A phenylalanine on a helix, with charged and polar side chains around it, marked this site on a DUF4440 domain-containing protein from Rotaria. Facing it was an 82-residue minibinder. All structures and binding effects here were computed, not measured.

Target sequence: MAETHKKIVQQFVQALDAHHLHDLDNVLEHYVEKIEHSDIVFKNIDEAREYYFKEHQAHPSAEWKIIEFQQDDQYNDTLTARVSYNHHIYHTTYTFSSGGKIEKIHSVPEHHHNT

Starting binder: NPPPPAAERIARARGMSRDELLAELRAAAMEFARLPNLTERDREFVEFLLENERRGGSYDTLLFLVEMGYRRIERKWRELAQ

The two are predicted to dock like this:
């Protein structure tokens, strides 16, 4: 189960990096929801494809990479990872459905503050 | 009248030329825009398709955009039927 969570997130991030947005059905539930910080970014897989298409248009050379996997919580069906995109690192929590696909994505950018 | 299934429309779009895809992109945007009860997100989607029709793009990009249009039309019809 832990290997399955990591494998699905690896496949998802690889699909984003390769711009294979038709393949998202393999890893995302149709009702997938993404929240960035506190804002709902998309609420289903059609909106997800639109969102990632727009991101690619805006940043065509940006890479999606998993920096490291962090917490894998088998009891809550969540996996946390640090994911790199467009020169930023995001703390990302993936919630899995009973069917083993991603149903929720919550990301928060890492911030460095200095005066 | 409900539209044909998105999968059938997508299959036919793959046989279109680039110029036909541009015309179809605009047609799909207008088809969606005429549906009742459009939300703000729905109107933003119409503008997104029309912006990309004006911008143009590669064959694969235009095909993907037309496919998105057909899927959103199909989804909206299902919502209206409920």
């Amino acid at each position: 189960m832990a290997e399955t969570h990591k494998k699905i997130v690896q496949q998802f991030v690889q699909a984003l990096d390769a711009h294979h947005l038709h393949d998202l059905d393999n890893v995302l539930e149709h009702y997938v929801e993404k929240i960035e910080h506190s804002d709902i970014v998309f609420k289903n897989i059609d909106e997800a494809r639109e969102y990632y298409f727009k991101e690619h248009q805006a940043h065509p050379s940006a890479e999606w990479k998993i920096i490291e996997f962090q917490q894998d919580d088998q009891y809550n069906d969540t996996l946390t990872a640090r994911v790199s995109y467009n020169h930023h690192i995001y703390h990302t929590t993936y919630t899995f459905s009973s069917g083993g696909k991603i149903e929720k994505i919550h990301s928060v950018p890492e911030h460095h503050h200095n005066t | 009248n409900p539209p044909p299934p998105a999968a059938e429309r997508i299959a036919r779009a793959r046989g279109m030329s680039r110029d036909e895809l541009l015309a179809e992109l605009r047609a799909a945007a207008m088809e969606f825009a005429r549906l009742p009860n459009l939300t703000e997100r729905d109107r933003e989607f119409v503008e997104f398709l029309l912006e990309n029709e004006r911008r143009g793009g590669s064959y694969d990009t235009l095909l993907f955009l037309v496919e998105m249009g057909y899927r959103r039309i199909e989804r909206k019809w299902r919502e209206l039927a409920q």

That phenylalanine, the target's F53, lay against F48 from the binder's helix 3 and T61, F64, L65 and M68 from its helix 4. Binder arginines paired with the target's acidic D46 and E50, while the binder's N52 and R55 hydrogen-bonded to target Q57. Each round changed the parent sequence, meaning the best binder so far, and was compared with it.

When R41D, F45Y and R75S were introduced in round 1, predicted binding was greatly weakened. In the parent, R41 had sat near the like charge of target K43, F45 against target E50, and R75 against target N44 while salt-bridging D46. The variant could not be placed reliably, so any relief of charge repulsion seemed outweighed by other costs. It was dropped.

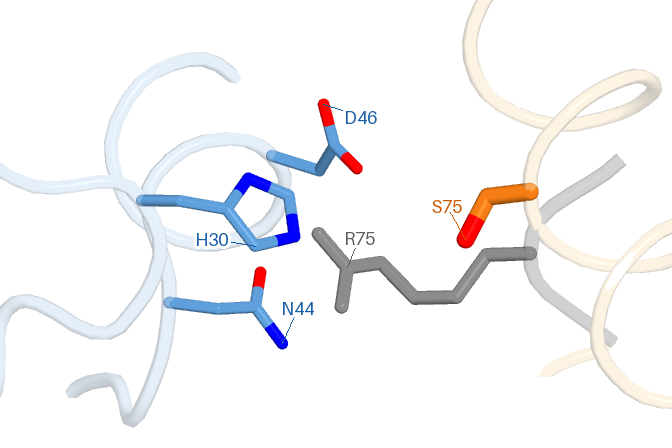
R75S is shown near target H30, N44 and D46, with the old side chain gray, the new one orange and target residues blue. In every panel, a dashed line is a polar contact in that particular model; only those that persist from model to model count as bonds in the text.

In round 2, the N52Y, R55Y and R72N variant's predicted grip was looser than before. N52 and R55 had both hydrogen-bonded to target Q57, and R72 had salt-bridged target E50. No dependable complex emerged. Two bulky rings may have crowded Q57, and asparagine could not replace arginine's charge. The parent sequence stayed.

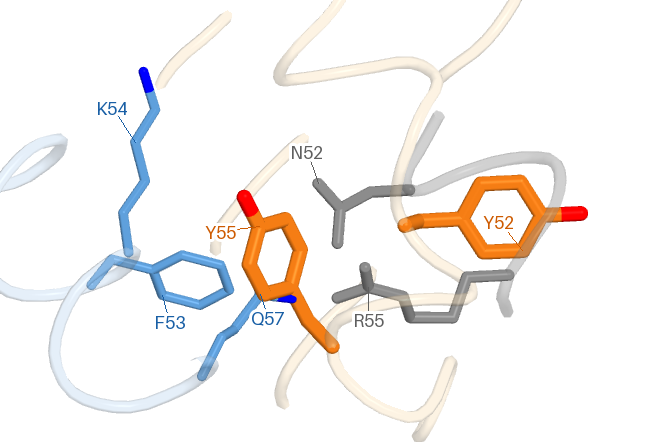
R55Y and N52Y are overlaid on the parent's pose near target F53, K54 and Q57.

Round 3 tested F64L, L65F and M68Q, and the computed verdict was a large loss. All three original helix 4 residues had touched target F53, with F64 also reaching L21, H22 and R49. Reshaping this hydrophobic cluster and adding a polar amide plausibly spoiled its fit, though the variant's position was too uncertain to tell. None was kept.

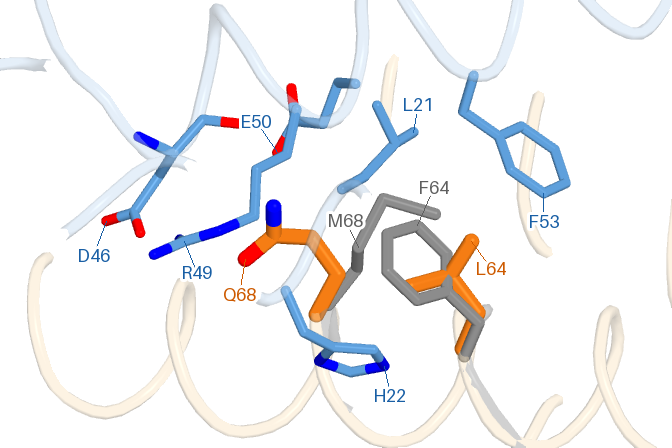
F64L and M68Q are overlaid on the parent's pose near target L21, H22, R49, E50 and F53.

In round 4, N52Q, S58D and M68L rendered the binder far more potent in predicted binding. Q52, one methylene longer than asparagine, kept the hydrogen bond to target Q57 and also reached F53. L68 rested on target D46 and E50, where methionine had touched E50 and F53, and binder R72 stopped packing against E50. Loop position 58 had no lasting target contact before or after. Better packing at 52 and 68 was a reasonable explanation, but no change was isolated. All three entered the parent sequence.

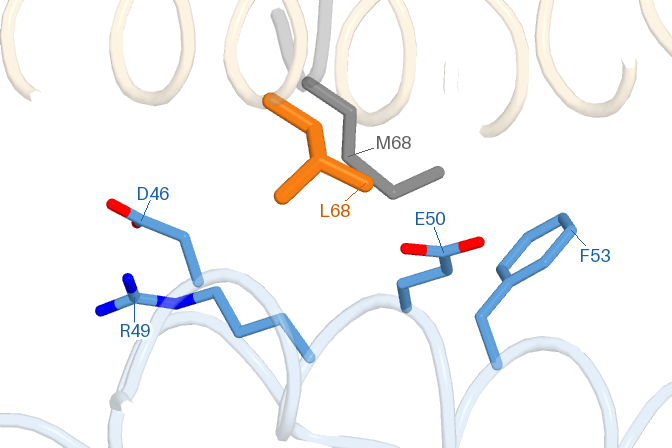
M68L is shown beside target D46, R49, E50 and F53.

When R75T was introduced in round 5, predicted binding improved. This helix 4 arginine had lain against target N44 and salt-bridged D46, whereas threonine only grazed target H30 and D46. Binder R72 gained packing on D46, and binder R41 lost a salt bridge to target E47. The smaller residue may have made room for R72, though the contacts did not clearly explain the gain. T75 was carried forward.

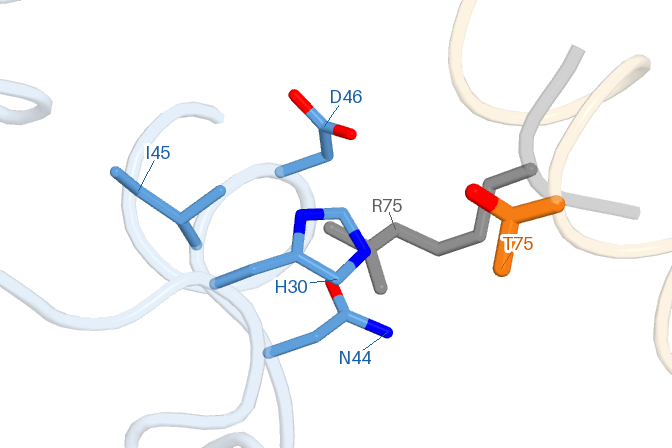
R75T is shown beside target H30, N44, I45 and D46.

In round 6, the R41S, Q52N and L65Y variant's modelled grip was far looser. The parent's R41 had hydrogen-bonded to the backbone of target I40 and V41, while Q52 and L65 both touched target F53. The variant had no trustworthy placement. Serine and asparagine may have been too short, or tyrosine too bulky beside F53. The changes were discarded.

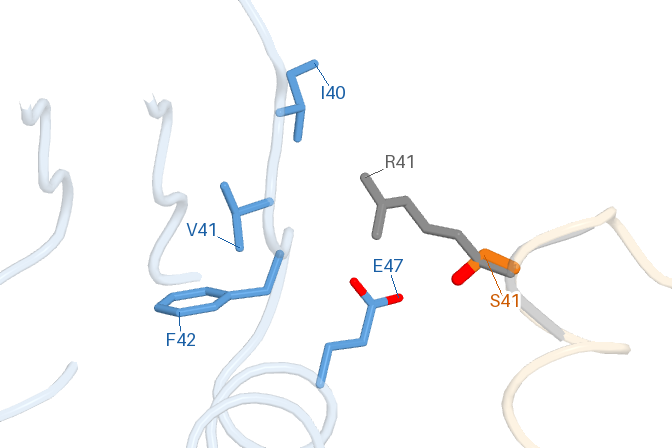
R41S is overlaid on the parent's pose near target I40, V41, F42 and E47.

Round 7 tested E44N alone, and the predicted verdict was a large loss. The binder's E44, on helix 3, had only brushed target E50, yet the variant found no reliable binding position. The contacts did not explain this, a reminder that a lightly engaged residue is not necessarily free to vary. E44 stayed.

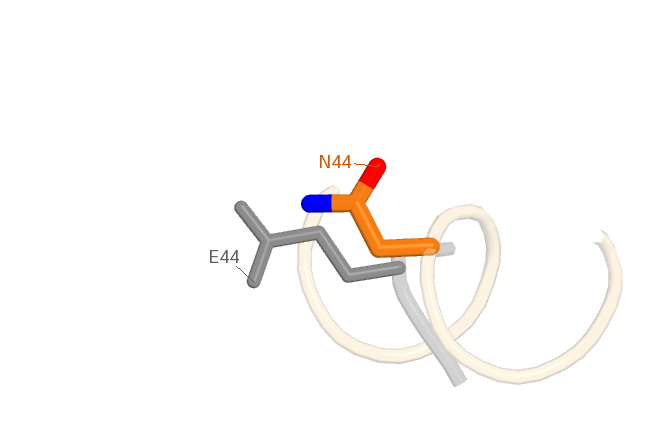
E44N is shown with no target residue close enough to be drawn.

In round 8, R55K, F64Y and R71I left the binder far less potent in predicted binding. R55 had only skimmed target Q57, but F64 had nestled among target L21, H22, R49 and F53, and R71 had salt-bridged target D46 despite the nearby positive R49. With no credible complex to inspect, a crowded tyrosine hydroxyl and a lost charge pair were both possible causes. The parent sequence stood.

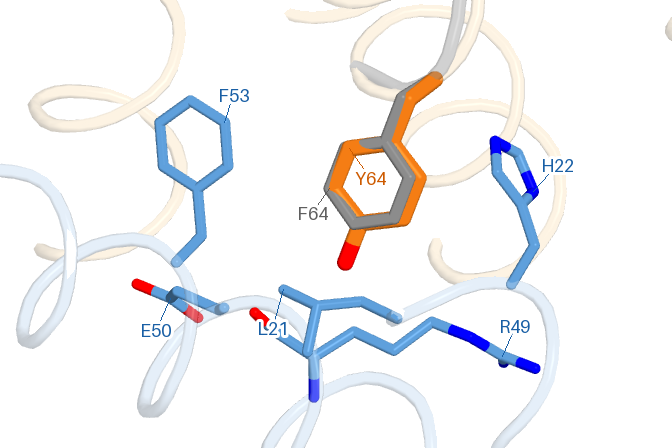
F64Y is overlaid on the parent's pose near target L21, H22, R49 and F53.

When R41I, L68H and R72Y were introduced in round 9, computed binding weakened sharply. R41 had bonded to the target's backbone, L68 had covered target D46, R49 and E50, and R72 had touched D46 and paired with E50. Isoleucine's side chain cannot hydrogen-bond, and histidine is more polar than leucine, but the variant's uncertain placement left the blame unassigned. It was set aside.

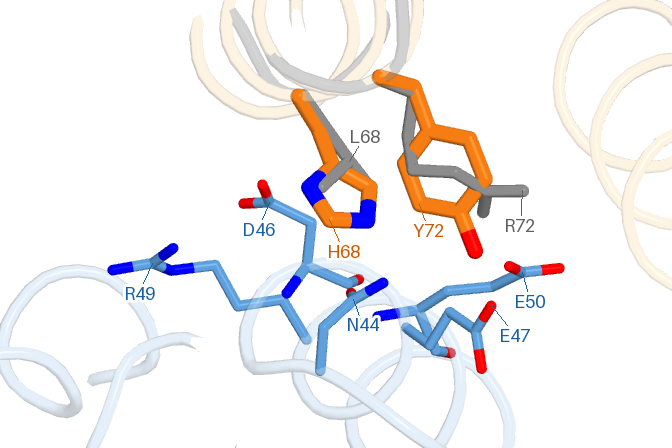
L68H and R72Y are overlaid on the parent's pose near target D46, E47, R49 and E50.

In round 10, the E44Q, F48E and R55K variant's expected grip was much looser. E44 and R55 had made only glancing contacts, while F48 had spread across target E50, F53 and K54. Glutamate removed that ring and probably brought a negative charge near E50. However, no convincing complex formed, and position 44 had already proved sensitive alone. Nothing was retained.

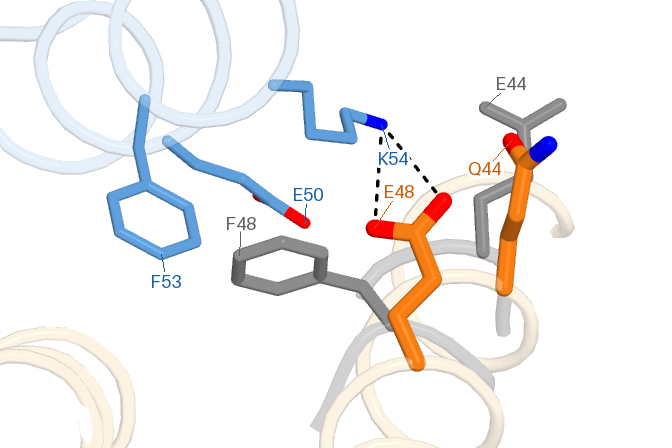
F48E and E44Q are shown beside target E50, F53 and K54.

Round 11 tested F48Y, T61S and R72F, and the computed verdict was a loss. Y48 still touched target K54 and gained a hydrogen bond to Q57, but left E50 and F53. The smaller S61 scarcely reached F53, and binder Q52 lost its contact there too. F72 lay on target D46 and E47 without arginine's bridge to E50. New polar contacts, including binder R41 to target E50 and binder T75 to target H30, apparently could not offset the thinner packing around F53. The parent sequence remained.

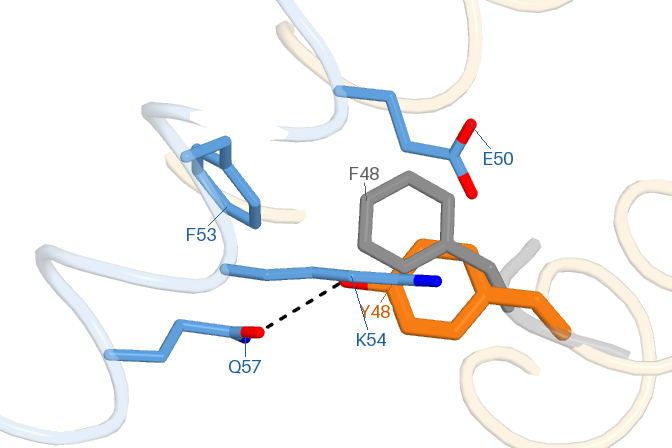
F48Y is shown beside target E50, F53, K54 and Q57.

In round 12, D42E, Y59R and R72Y made the binder more potent in predicted binding. Y72 lay across target D46 and E47 and replaced the salt bridge to E50 with a hydrogen bond. Binder R41 regained its bridge to E47 and released the backbone of target I40, while L68 lost contact with target R49. Binder positions 42 and 59 had no persistent target contact, although indirect effects remained possible. Tyrosine's ring and hydroxyl seemed suited to the acidic patch, suggesting that round 9 had suffered from the accompanying changes. All three joined the parent sequence.

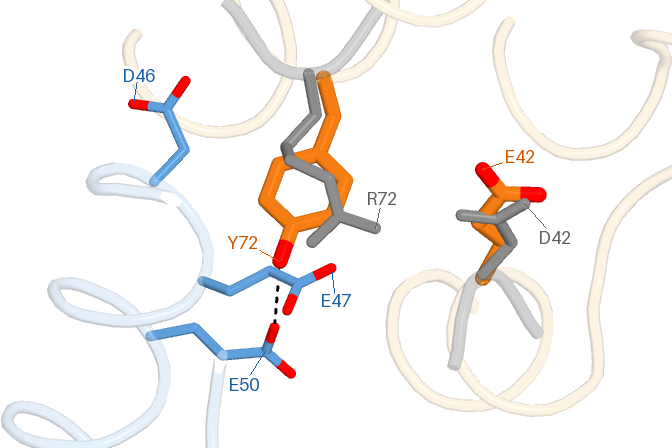
R72Y and D42E are shown with target D46, E47 and E50.

When F48I was introduced in round 13, predicted binding weakened. Isoleucine touched the same target residues, E50, F53 and K54, but binder Q52, a helical turn away, lost both F53 and its hydrogen bond to Q57. Binder E44 gained a salt bridge to K54 and L68 regained target R49, without making up the difference. The flat ring may have helped seat this end of helix 3, and F48 was kept.

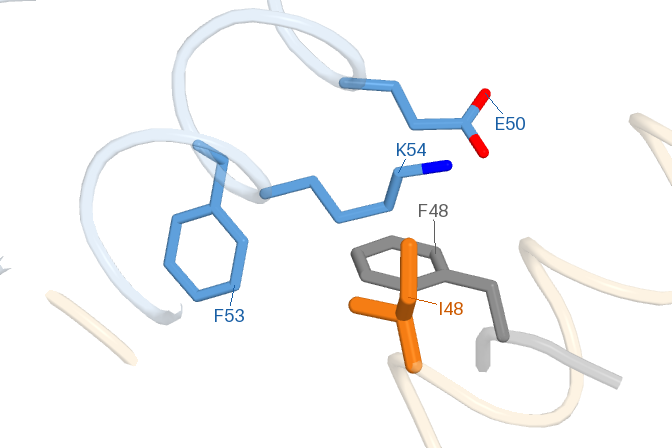
F48I is shown beside target E50, F53 and K54.

In round 14, the Q52N, L68I and Y72R variant's predicted grip was far looser. Q52 had linked target F53 and Q57, while L68 and Y72 had shared the acidic patch around target D46 and E50. The variant could not be positioned with confidence. Two changes restored earlier residues, and the third moved a branch closer to the backbone, which generally suits helices less well. Any could have contributed, and all were dropped.

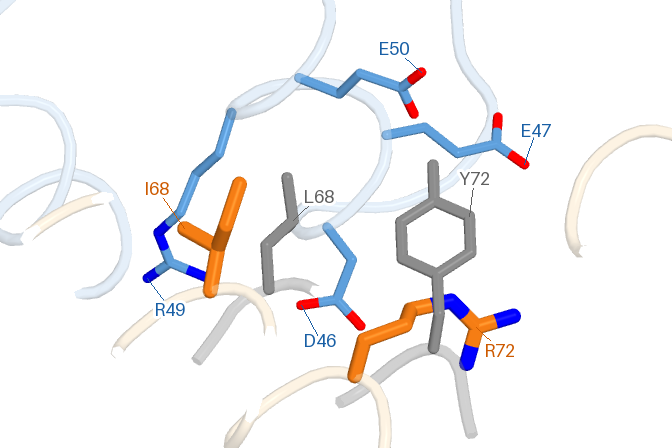
Y72R and L68I are shown beside target D46, E47, R49 and E50.

Round 15 tested R41L, and the modelled verdict was a large loss. Arginine had salt-bridged target E47 from helix 3, whereas leucine made no stable target contact, and the binder shifted on the target. As a lone change, this suggested that a long, positive hydrogen-bond donor helped hold the binder's orientation. R41 stayed.

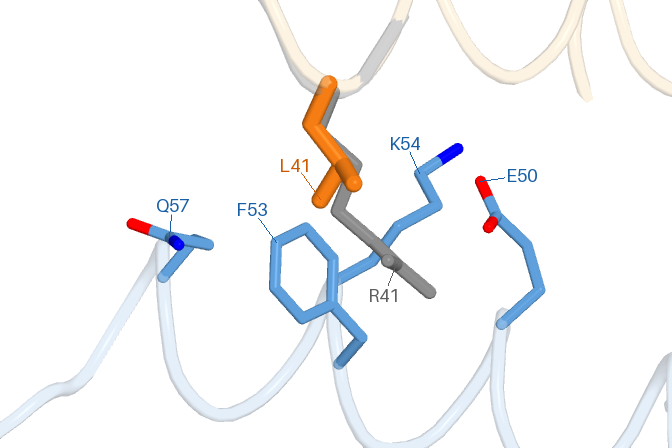
R41L is shown with the old binder overlaid on the new pose, along with target E50, F53, K54 and Q57.

In round 16, R41M, F45V and Y72F rendered the binder much less potent in computed binding. The changes removed the charge that had paired with target E47, the ring that had rested on target E50, and the hydroxyl that had bonded to E50. A weaker hold on the acidic patch was the likely cause, though no reliable structure confirmed it. The variant was discarded.

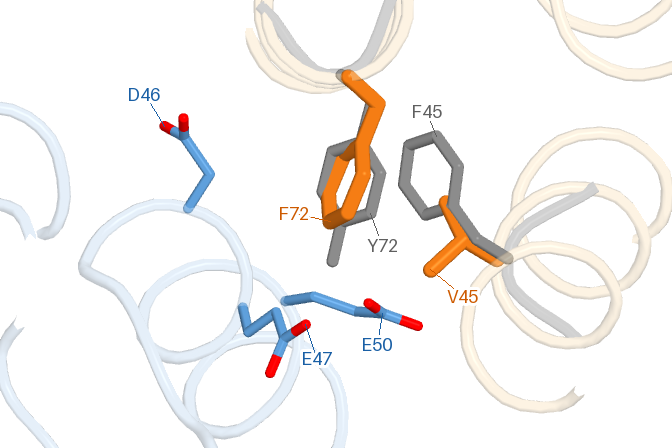
Y72F and F45V are overlaid on the parent's pose near target D46, E47 and E50.

When F45R, F48Y and L68R were introduced in round 17, predicted binding fell steeply. All three parent residues had packed against target E50, with F48 also on F53 and K54, and L68 on D46. Arginines might look attractive beside those acids, but the variant had no dependable placement, perhaps because these positions needed nonpolar packing more than opposite charge. The parent sequence was unchanged.

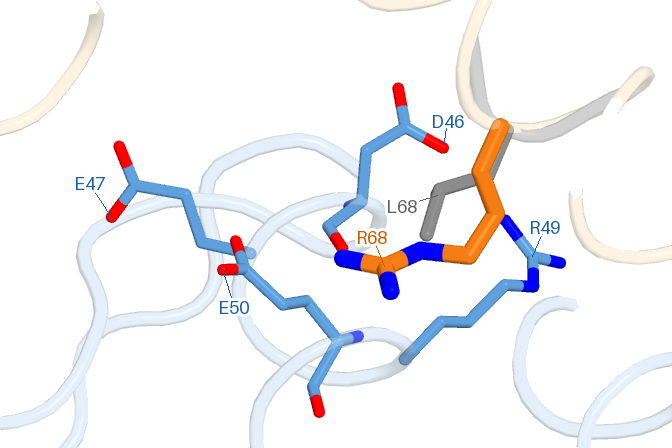
L68R is overlaid on the parent's pose near target D46, E47, R49 and E50.

The best design overall came from round 12. It carried D42E, N52Q, S58D, Y59R, M68L, R72Y and R75T, had a confidently modelled interface, and was predicted to bind far better than the start.

Final binder: NPPPPAAERIARARGMSRDELLAELRAAAMEFARLPNLTEREREFVEFLLEQERRGGDRDTLLFLVELGYRYIETKWRELAQ

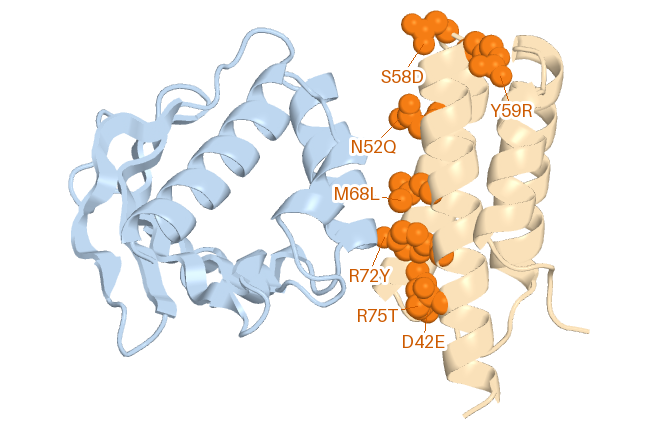
The whole final complex is shown with the target pale blue, the binder pale orange and side chains that differ from the start as orange spheres.

The predictions favored a close, largely nonpolar fit around target F53, supplied by binder F48, T61, F64 and L65, with Q52 long enough to touch that ring while hydrogen-bonding to target Q57. At the target's acidic D46, E47 and E50, they favored a mixture: binder F45 and L68 for packing, Y72 for packing plus a hydrogen bond, and R41 and R71 for salt bridges. A small threonine was preferred to arginine at binder position 75.

The clearest things to avoid, each tested alone, were leucine in place of the binder's R41, isoleucine in place of its F48, and asparagine in place of its E44. Combined changes also argued, less directly, against adding polarity at binder positions 48, 64 and 68 or enlarging position 65. Even beside acidic target residues, the predictions favored keeping hydrophobic packing and placing positive charges around it.